Designing a nanobody against a Weissella restriction endonuclease subunit S

The target is restriction endonuclease subunit S from Weissella, possibly a single domain of it: MQLGDLMTFKSGEVVTRLAQRSPLKTASGDFRLYDMSVFASESGEAGRNDEPRYLDMADGLVPMPADSVVLAIVGGRMTLSKGVDSDRKPYILDSNFSWIQTDETRLDAGYLVYWFNESADAKRLIHAAVTGTTMPKLSLKSITEFEINLPPIKVQQKIGRLYQLMRQRRQLIQRREQLFTELTLASLADATHKEKK

The starting nanobody, numbered sequentially along its chain, is: QVKLEESGGGLVQAGRSLRLSCAASEHLDSFSRLGWFRQAPGKERESVAVIPTDTGRTSYADSVKGRFTISRDNAKKTLYLQMNSLKPEDTAVYYCAAKESIFTDWGSWGQGTQVTVSS

Here is the predicted structure of the unmutated complex.
Amino acid sequence: MQLGDLMTFKSGEVVTRLAQRSPLKTASGDFRLYDMSVFASESGEAGRNDEPRYLDMADGLVPMPADSVVLAIVGGRMTLSKGVDSDRKPYILDSNFSWIQTDETRLDAGYLVYWFNESADAKRLIHAAVTGTTMPKLSLKSITEFEINLPPIKVQQKIGRLYQLMRQRRQLIQRREQLFTELTLASLADATHKEKK
Amino acid sequence: QVKLEESGGGLVQAGRSLRLSCAASEHLDSFSRLGWFRQAPGKERESVAVIPTDTGRTSYADSVKGRFTISRDNAKKTLYLQMNSLKPEDTAVYYCAAKESIFTDWGSWGQGTQVTVSS
């Protein structure tokens, strides 16, 4: 069974095409441009601290649907996405990303994210797709042709849920360690000031 | 707690139609997905149809494609399942369900309504 049969998907447009429809802005806008810093935040992975970019509503700009899977073609990773940022602005994807909605009668979205990111089968398929070309790039077309064996939907749902909880827990632990480090260093700086006369 | 209540089930002759309704205690857009499920005696509960509350595509089980249609009325806070060309194999308890986000399981369920299709 091929992945493409189990999902609806669309790639974003090249950024220059998007900018022709609506100029990119850095302060605010109706939509937020989805970049690798957003992907890292949603996936719980280490990410870049990129400046946010926005677009105002214009003809031809269509945000990704809420509650979708996002594929980052560079790096070959997936994440679940609410489809809006913390200020409830919908995301516009550029060509580095595609949104995916699964046929939820057959394929759980959380299971797809787990399977694609972590399974040995997916790793083999990705490796084969990349090494078989003169340009070692993963394509959406290649991914839609991946063969997947599905456990029962109830098993998929349990696996998908557990995977998301695992990622949430890791993200919270990392935040706690970061805050502890910042607090400790501030306390040490305060101590050096108190020792001066 | 969200409350969901199904209605419209009953006994119906094969080849006929029924429309199921599911009244929700909250606005339907507070959920990510709405769906109908069914469970026949001695079988596991299965997904019948799923509709996203934002833009996206409805999904149907292969056994009901072309015969069943899921829809909703936001003003009435009601989810519908139009069941046409009913078959004895469609005999089951039908449940409506709601999913708050793509990150959660189906967490809100109705009590179910019986549909019996006689030959």

All structures and binding effects here are predictions from computer-generated interfaces, not measurements.

The first mutant carries S101R and I102Y in CDR3: probably a much worse binder, by prediction. In the parent sequence, meaning the best design so far, I102 lies against the target's D67, S68, L80 and A109 and hydrogen-bonds to D67 through its backbone, while S101 only grazes D67. The mutant has no reliable pose. Two larger side chains may crowd this patch, and neither is kept.

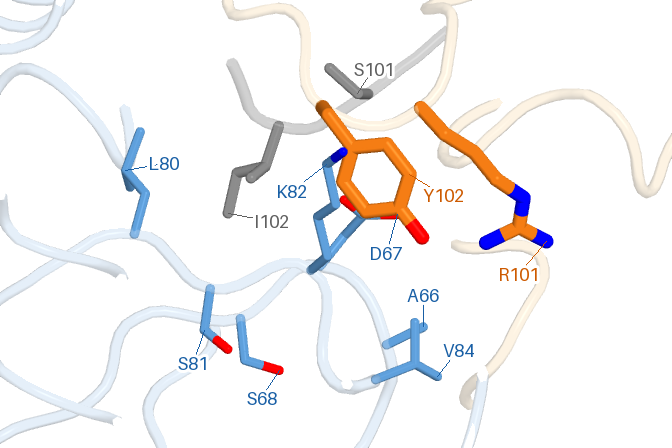
S101R and I102Y are laid onto the parent's pose near target D67, S68, L80 and K82, with old side chains gray, new ones orange and target residues blue. Dashes in these pictures mark polar contacts in a single prediction; only those that persist from model to model count as bonds in the text.

Seemingly, the S101F, I102W mutant's predicted affinity for the target is far lower than the parent's. Again the model cannot place the binder with confidence. Both rings are hydrophobic, but they are much bulkier than serine and isoleucine, so shape may matter more here than greasiness. The parent stays.

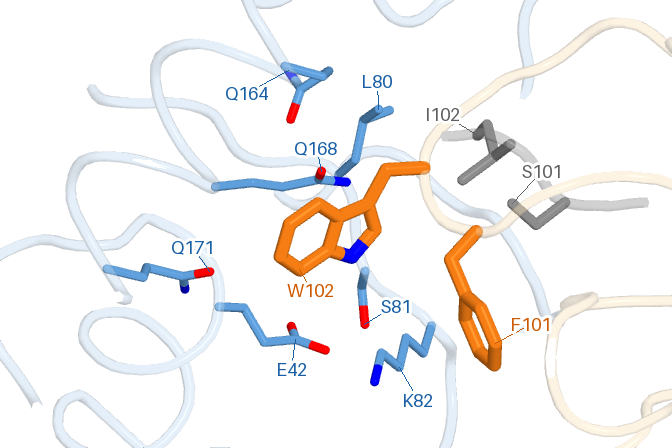
S101F and I102W are shown with target L80, S81, K82 and Q164.

Per the model, S32I, F103Y and T104I together probably lower affinity sharply. In the parent, CDR1's S32 hydrogen-bonds to the target's D67, which an isoleucine side chain cannot do. In CDR3, F103 rests on target L80, S81 and K82, with a backbone hydrogen bond to R161, and T104 has no lasting contact. No dependable pose emerges to single out a cause, and all three swaps are dropped.

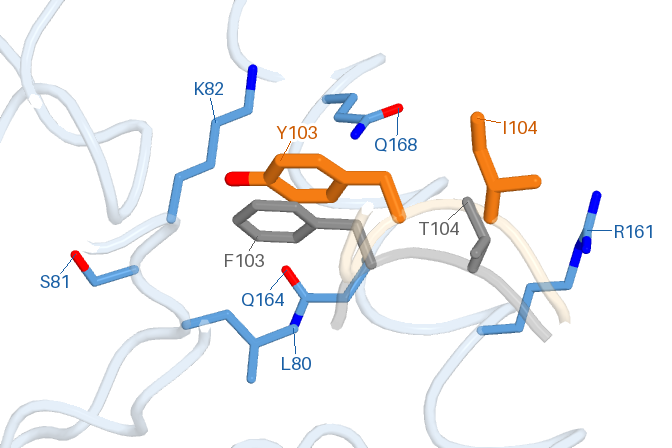
F103Y and T104I are shown with target L80, S81, K82 and R161.

Next is D105T in CDR3: probably a neutral change in predicted binding. The aspartate only brushes Q157 and R161 on a target helix, whereas threonine packs against R161. Losing the negative charge beside that arginine has no evident net cost, and the parent is retained.

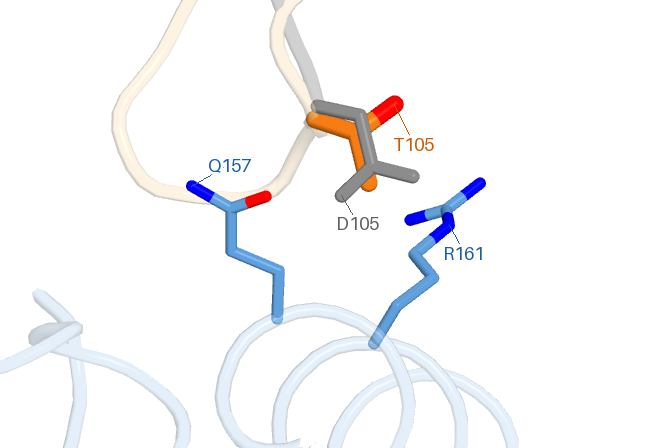
D105T is shown with target Q157 and R161.

The P52Y, R57M mutant, altered in CDR2, seems to have higher predicted affinity than the parent. P52 had no stable contact, but tyrosine reaches the target's Q101 and hydrogen-bonds to the backbone of T102. R57 hardly met target T8 and Q101, while methionine packs on both, perhaps because an uncharged chain settles more easily on these strands. Elsewhere, binder T55 gains contact with P65 and a hydrogen bond to Q101, F103 reaches Q164, and S32 loses its hydrogen bond to D67. The pair shares the credit, and this mutant becomes the parent sequence.

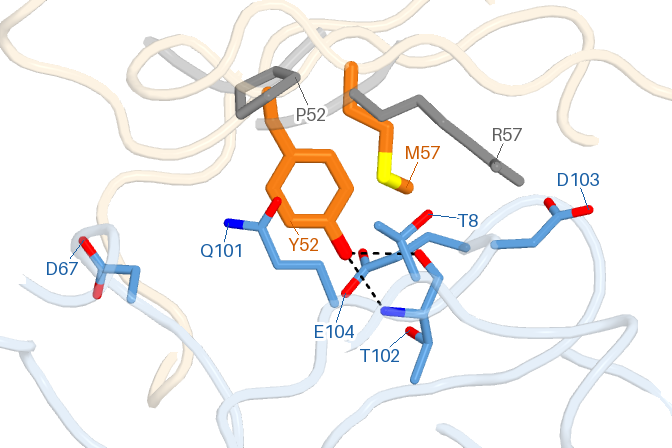
P52Y and R57M are shown with target T8, Q101, T102 and E104.

According to the model, R33W, T55V and F103T probably reduce affinity greatly. CDR1's R33 forms a salt bridge with the target's E104 and a hydrogen bond to the backbone of D67. Tryptophan cannot supply that charge, valine lacks the hydroxyl that T55 offers to target Q101, and threonine has much less surface than F103 to lay over L80 to K82. Any of these could explain why no convincing pose is found. None is carried forward.

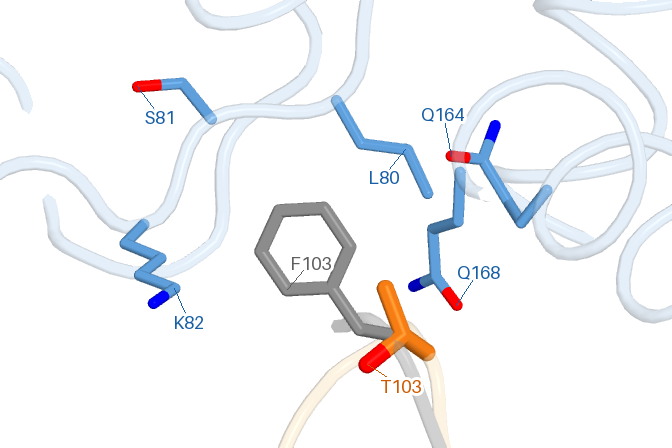
F103T is shown with target L80, S81, K82 and Q164.

S59K with W106R: predicted to be a much poorer binder. CDR2's S59 sits against the target's D103, and CDR3's W106 lightly touches target E104 and Q157. Positive charges near these acids look attractive on paper, yet the model finds no trustworthy pose. The parent is unchanged.

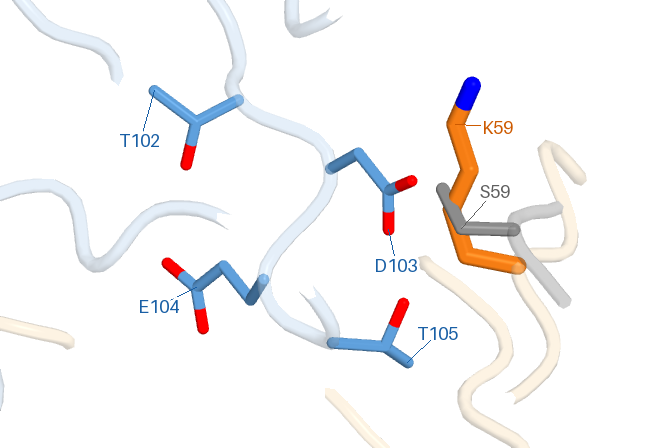
S59K is shown with target T102, D103, E104 and T105.

Compared with the parent, the CDR2 mutant D54S appears to have higher computed affinity. Aspartate touched the target's P65 and hydrogen-bonded to the backbone of A66. Serine keeps that bond and packs on A66. Binder Y52 also gains a hydrogen bond to the backbone of E104 while leaving Q101. A small neutral hydroxyl plausibly suits this loop because it makes the bond without bringing a negative charge near the target's D67. D54S joins the parent sequence.

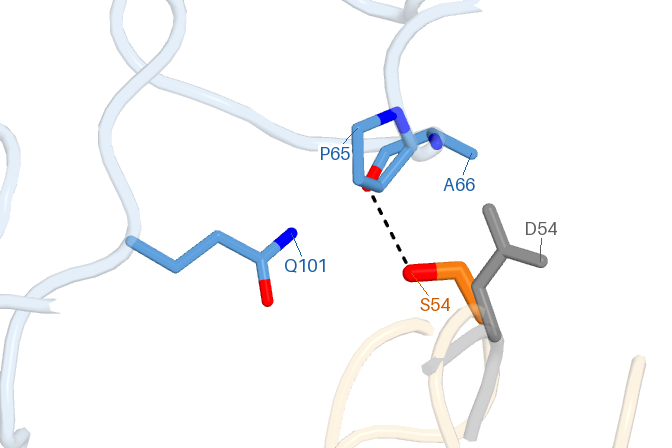
D54S is shown with target P65, A66 and Q101.

Per the model, R33H and W106H probably weaken binding a great deal, and no pose is secure. Histidine is shorter than arginine and mostly uncharged, so it is a poor substitute in the salt bridge to target E104. It also replaces W106 with a smaller, more polar ring. The two effects cannot be separated, and both swaps are discarded.

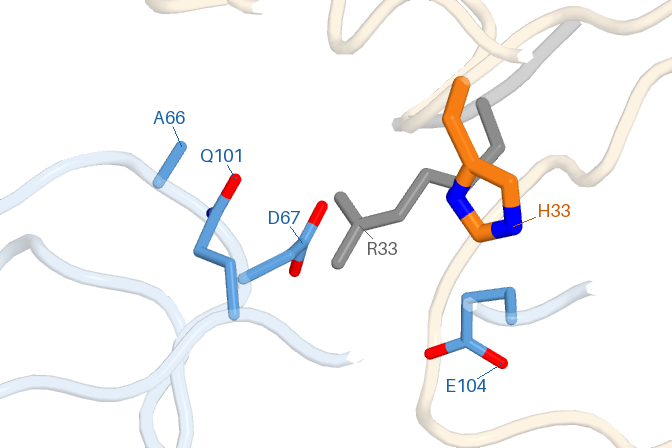
R33H is shown with target A66, D67, Q101 and E104.

F31L, Y52P and M57I: probably a better binder, as modelled. CDR1 position 31 has no persistent target contact with either side chain. Restoring proline at 52 gives up tyrosine's hydrogen bonds to the target backbone at T102 and E104 and brings contact with Q101. Isoleucine at 57 lies on T8, as methionine did. Binder T55 now packs on Q101 too, and framework S47 on target T105. The stiffer side chains may help CDR2 seat itself, though no one swap can be credited. Evidently the tyrosine is dispensable, and all three swaps enter the parent sequence.

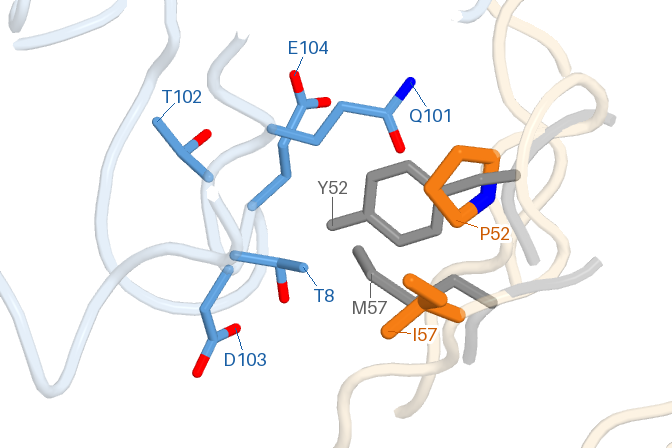
Y52P and M57I are shown with target T8, Q101, T102 and E104.

Seemingly, the I102Q, F103Y mutant's modelled affinity is far below the parent's. Glutamine still touches the target's D67 and L80 and hydrogen-bonds to the backbones of S68 and S81, but the contact with A109 and the backbone bond to D67 are gone. Tyrosine keeps L80, K82 and the bond to R161, adds a bond to the L80 backbone, and loses S81. Binder P52 also leaves Q101. New hydrogen bonds apparently do not repay the loss of a close nonpolar fit, and the parent stands.

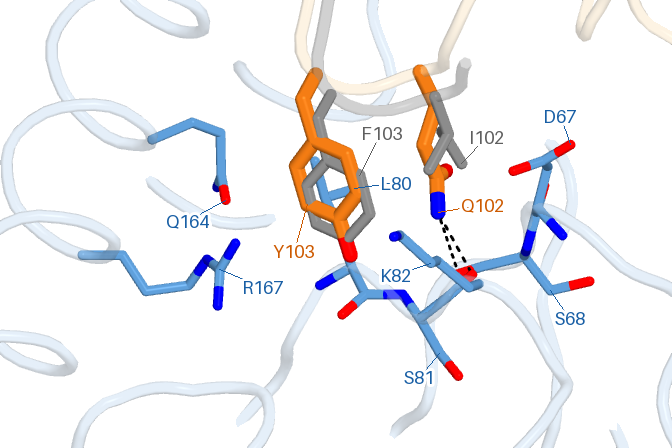
I102Q and F103Y are shown with target D67, S68, L80, S81 and K82.

By the model's estimate, T55F in CDR2 probably lowers affinity steeply. Threonine packs on the target's P65 and Q101 and hydrogen-bonds to Q101, whereas phenylalanine keeps only P65. Its neighbours suffer too, with P52 losing Q101 and S54 losing P65, while S32 trades packing on D67 for a hydrogen bond. The ring probably displaces the loop as well as removing a useful hydroxyl. T55 stays.

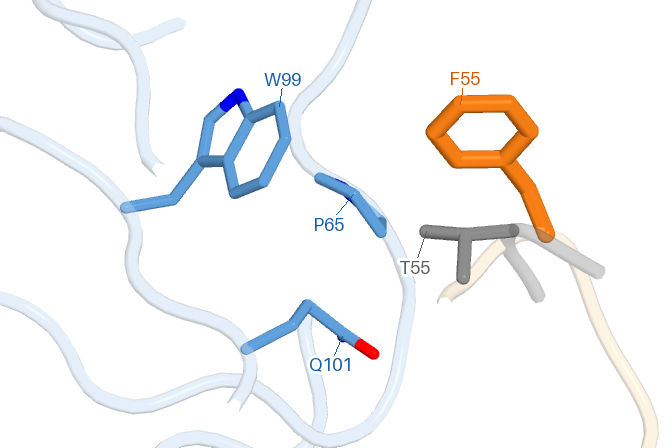
T55F is shown with target P65, W99 and Q101.

W106R on its own: expected to bind much worse, with no well-defined pose. This swap could therefore account for the earlier result with S59K, leaving the lysine's effect unknown. The tryptophan's faint contacts with target E104 and Q157 do not explain such a loss, so it may instead support the shape of CDR3. It is retained.

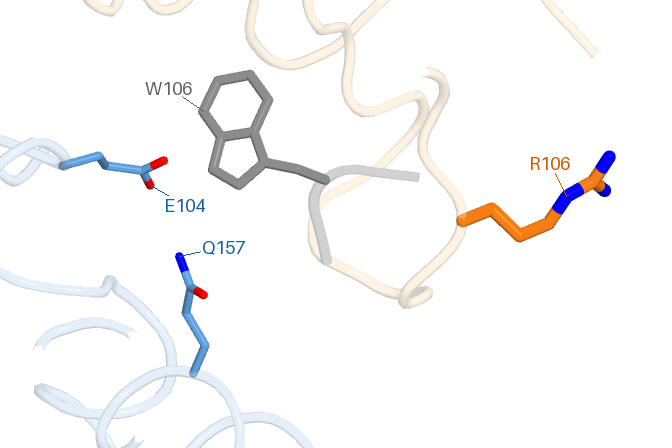
W106R is laid onto the parent's pose beside target E104 and Q157.

The R33A, S59N mutant's predicted affinity appears far lower than the parent's, and the model settles on no pose. Alanine can make neither arginine's salt bridge to target E104 nor its side-chain hydrogen bond to D67. That is a likely cause, although asparagine may also fit poorly against target D103. Neither swap is adopted.

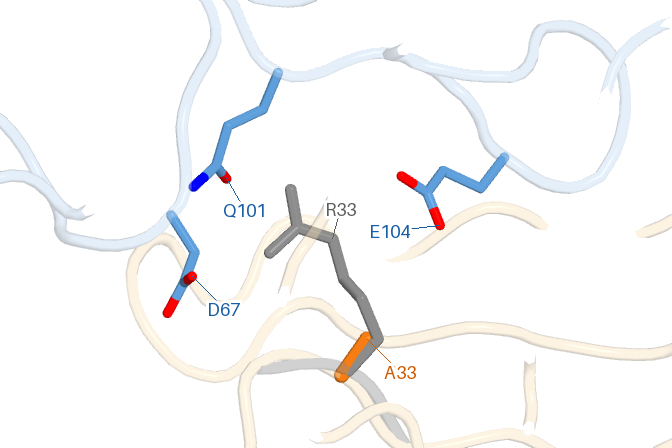
R33A is laid onto the parent's pose near target D67, Q101 and E104.

Per the model, R33E, I102D and F103I probably cut affinity severely. In the parent's arrangement, glutamate would face the target's E104 and aspartate its D67, setting like charges together, while isoleucine would remove the ring lying on L80 to K82. With no credible pose, these explanations remain inferences. The parent is kept.

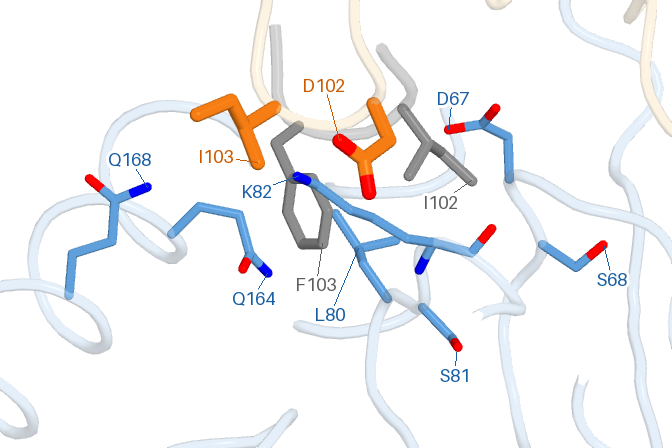
I102D and F103I are laid onto the parent's pose near target D67, S68, L80 and K82.

D105G: probably neutral for predicted binding. Glycine gives up aspartate's slight contact with target Q157 and R161 and makes no steady contact of its own. Together with D105T, this suggests that the side chain here contributes little. The parent keeps D105.

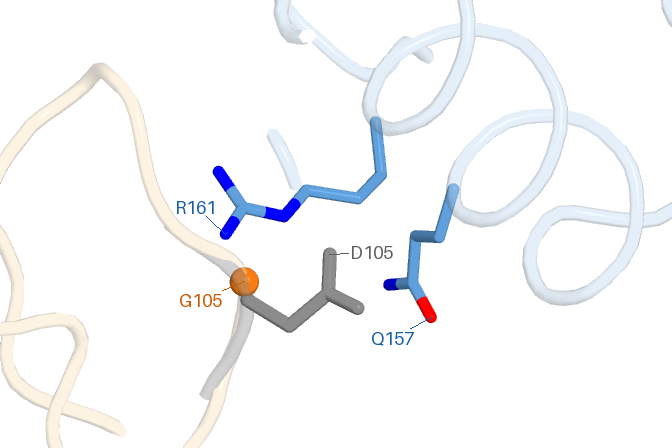
D105G is shown with target Q157 and R161.

Seemingly, the CDR2 mutant V50F has much lower predicted affinity than the parent. Valine scarcely reaches the target's E104 and T105, while phenylalanine presses on both, and binder P52 loses contact with Q101. The ring may act as a wedge, so that more contact locally means a poorer fit nearby. V50 remains.

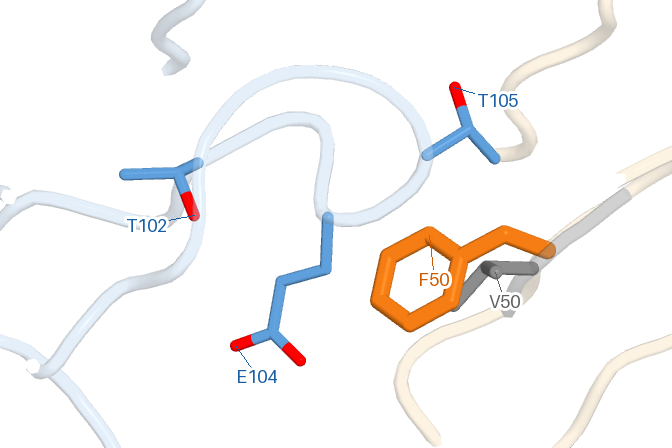
V50F is shown with target T102, E104 and T105.

The model suggests that S101E in CDR3 probably lowers affinity. Serine grazed the target's D67, whereas glutamate just reaches K82. Binder V50 gains contact with E104, but I102 loses both A109 and its backbone hydrogen bond to D67. Repulsion from D67 may shift the loop, and the swap is not kept.

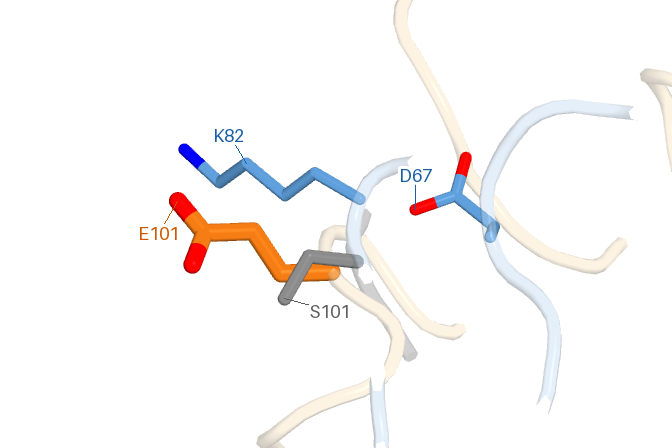
S101E is shown with target D67 and K82.

The best design overall differs from the start by F31L, D54S and R57I. It has a confidently modelled interface and is predicted to bind far better than the starting nanobody: QVKLEESGGGLVQAGRSLRLSCAASEHLDSLSRLGWFRQAPGKERESVAVIPTSTGITSYADSVKGRFTISRDNAKKTLYLQMNSLKPEDTAVYYCAAKESIFTDWGSWGQGTQVTVSS

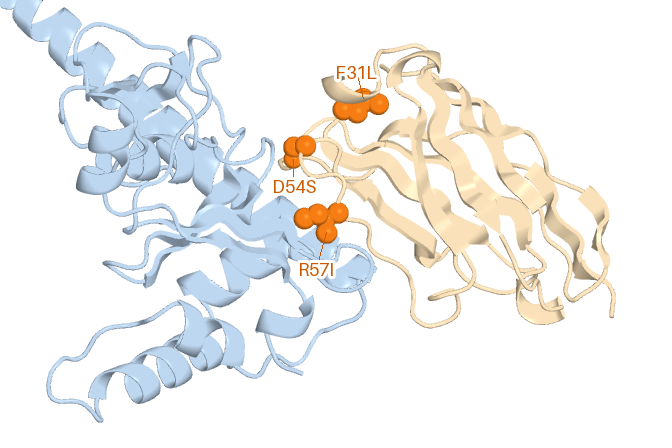
The final complex is shown with the target pale blue, the binder pale orange and the side chains that differ from the start as orange spheres.

For this target, the predictions favor a positive charge facing the acidic loop around E104. Binder R33 pairs with E104, and K99, never varied, pairs with E104 and D108. They also favor nonpolar residues of the present size in CDR3, with I102 against target D67, S68, L80 and A109, and F103 over L80 to K82. Every replacement of R33, I102 or F103 fares badly, though always in company with other swaps. In the framework, the final model shows an untested salt bridge from E44 to target K154, and K65 lying near the like-charged target R106.

In CDR2, the predictions favor small neutral hydroxyls, with S54 bonding to the target's A66 backbone and Q101, and T55 also bonding to Q101. Proline at 52 and an uncharged, hydrophobic side chain at 57, against target T8, suit the same surface. Binder position 105 tolerates change, while W106 is best left alone despite its slight contact. The predictions disfavor large rings at binder positions 50 and 55, acids at 54 and 101 and, less certainly, extra bulk or polarity at 102.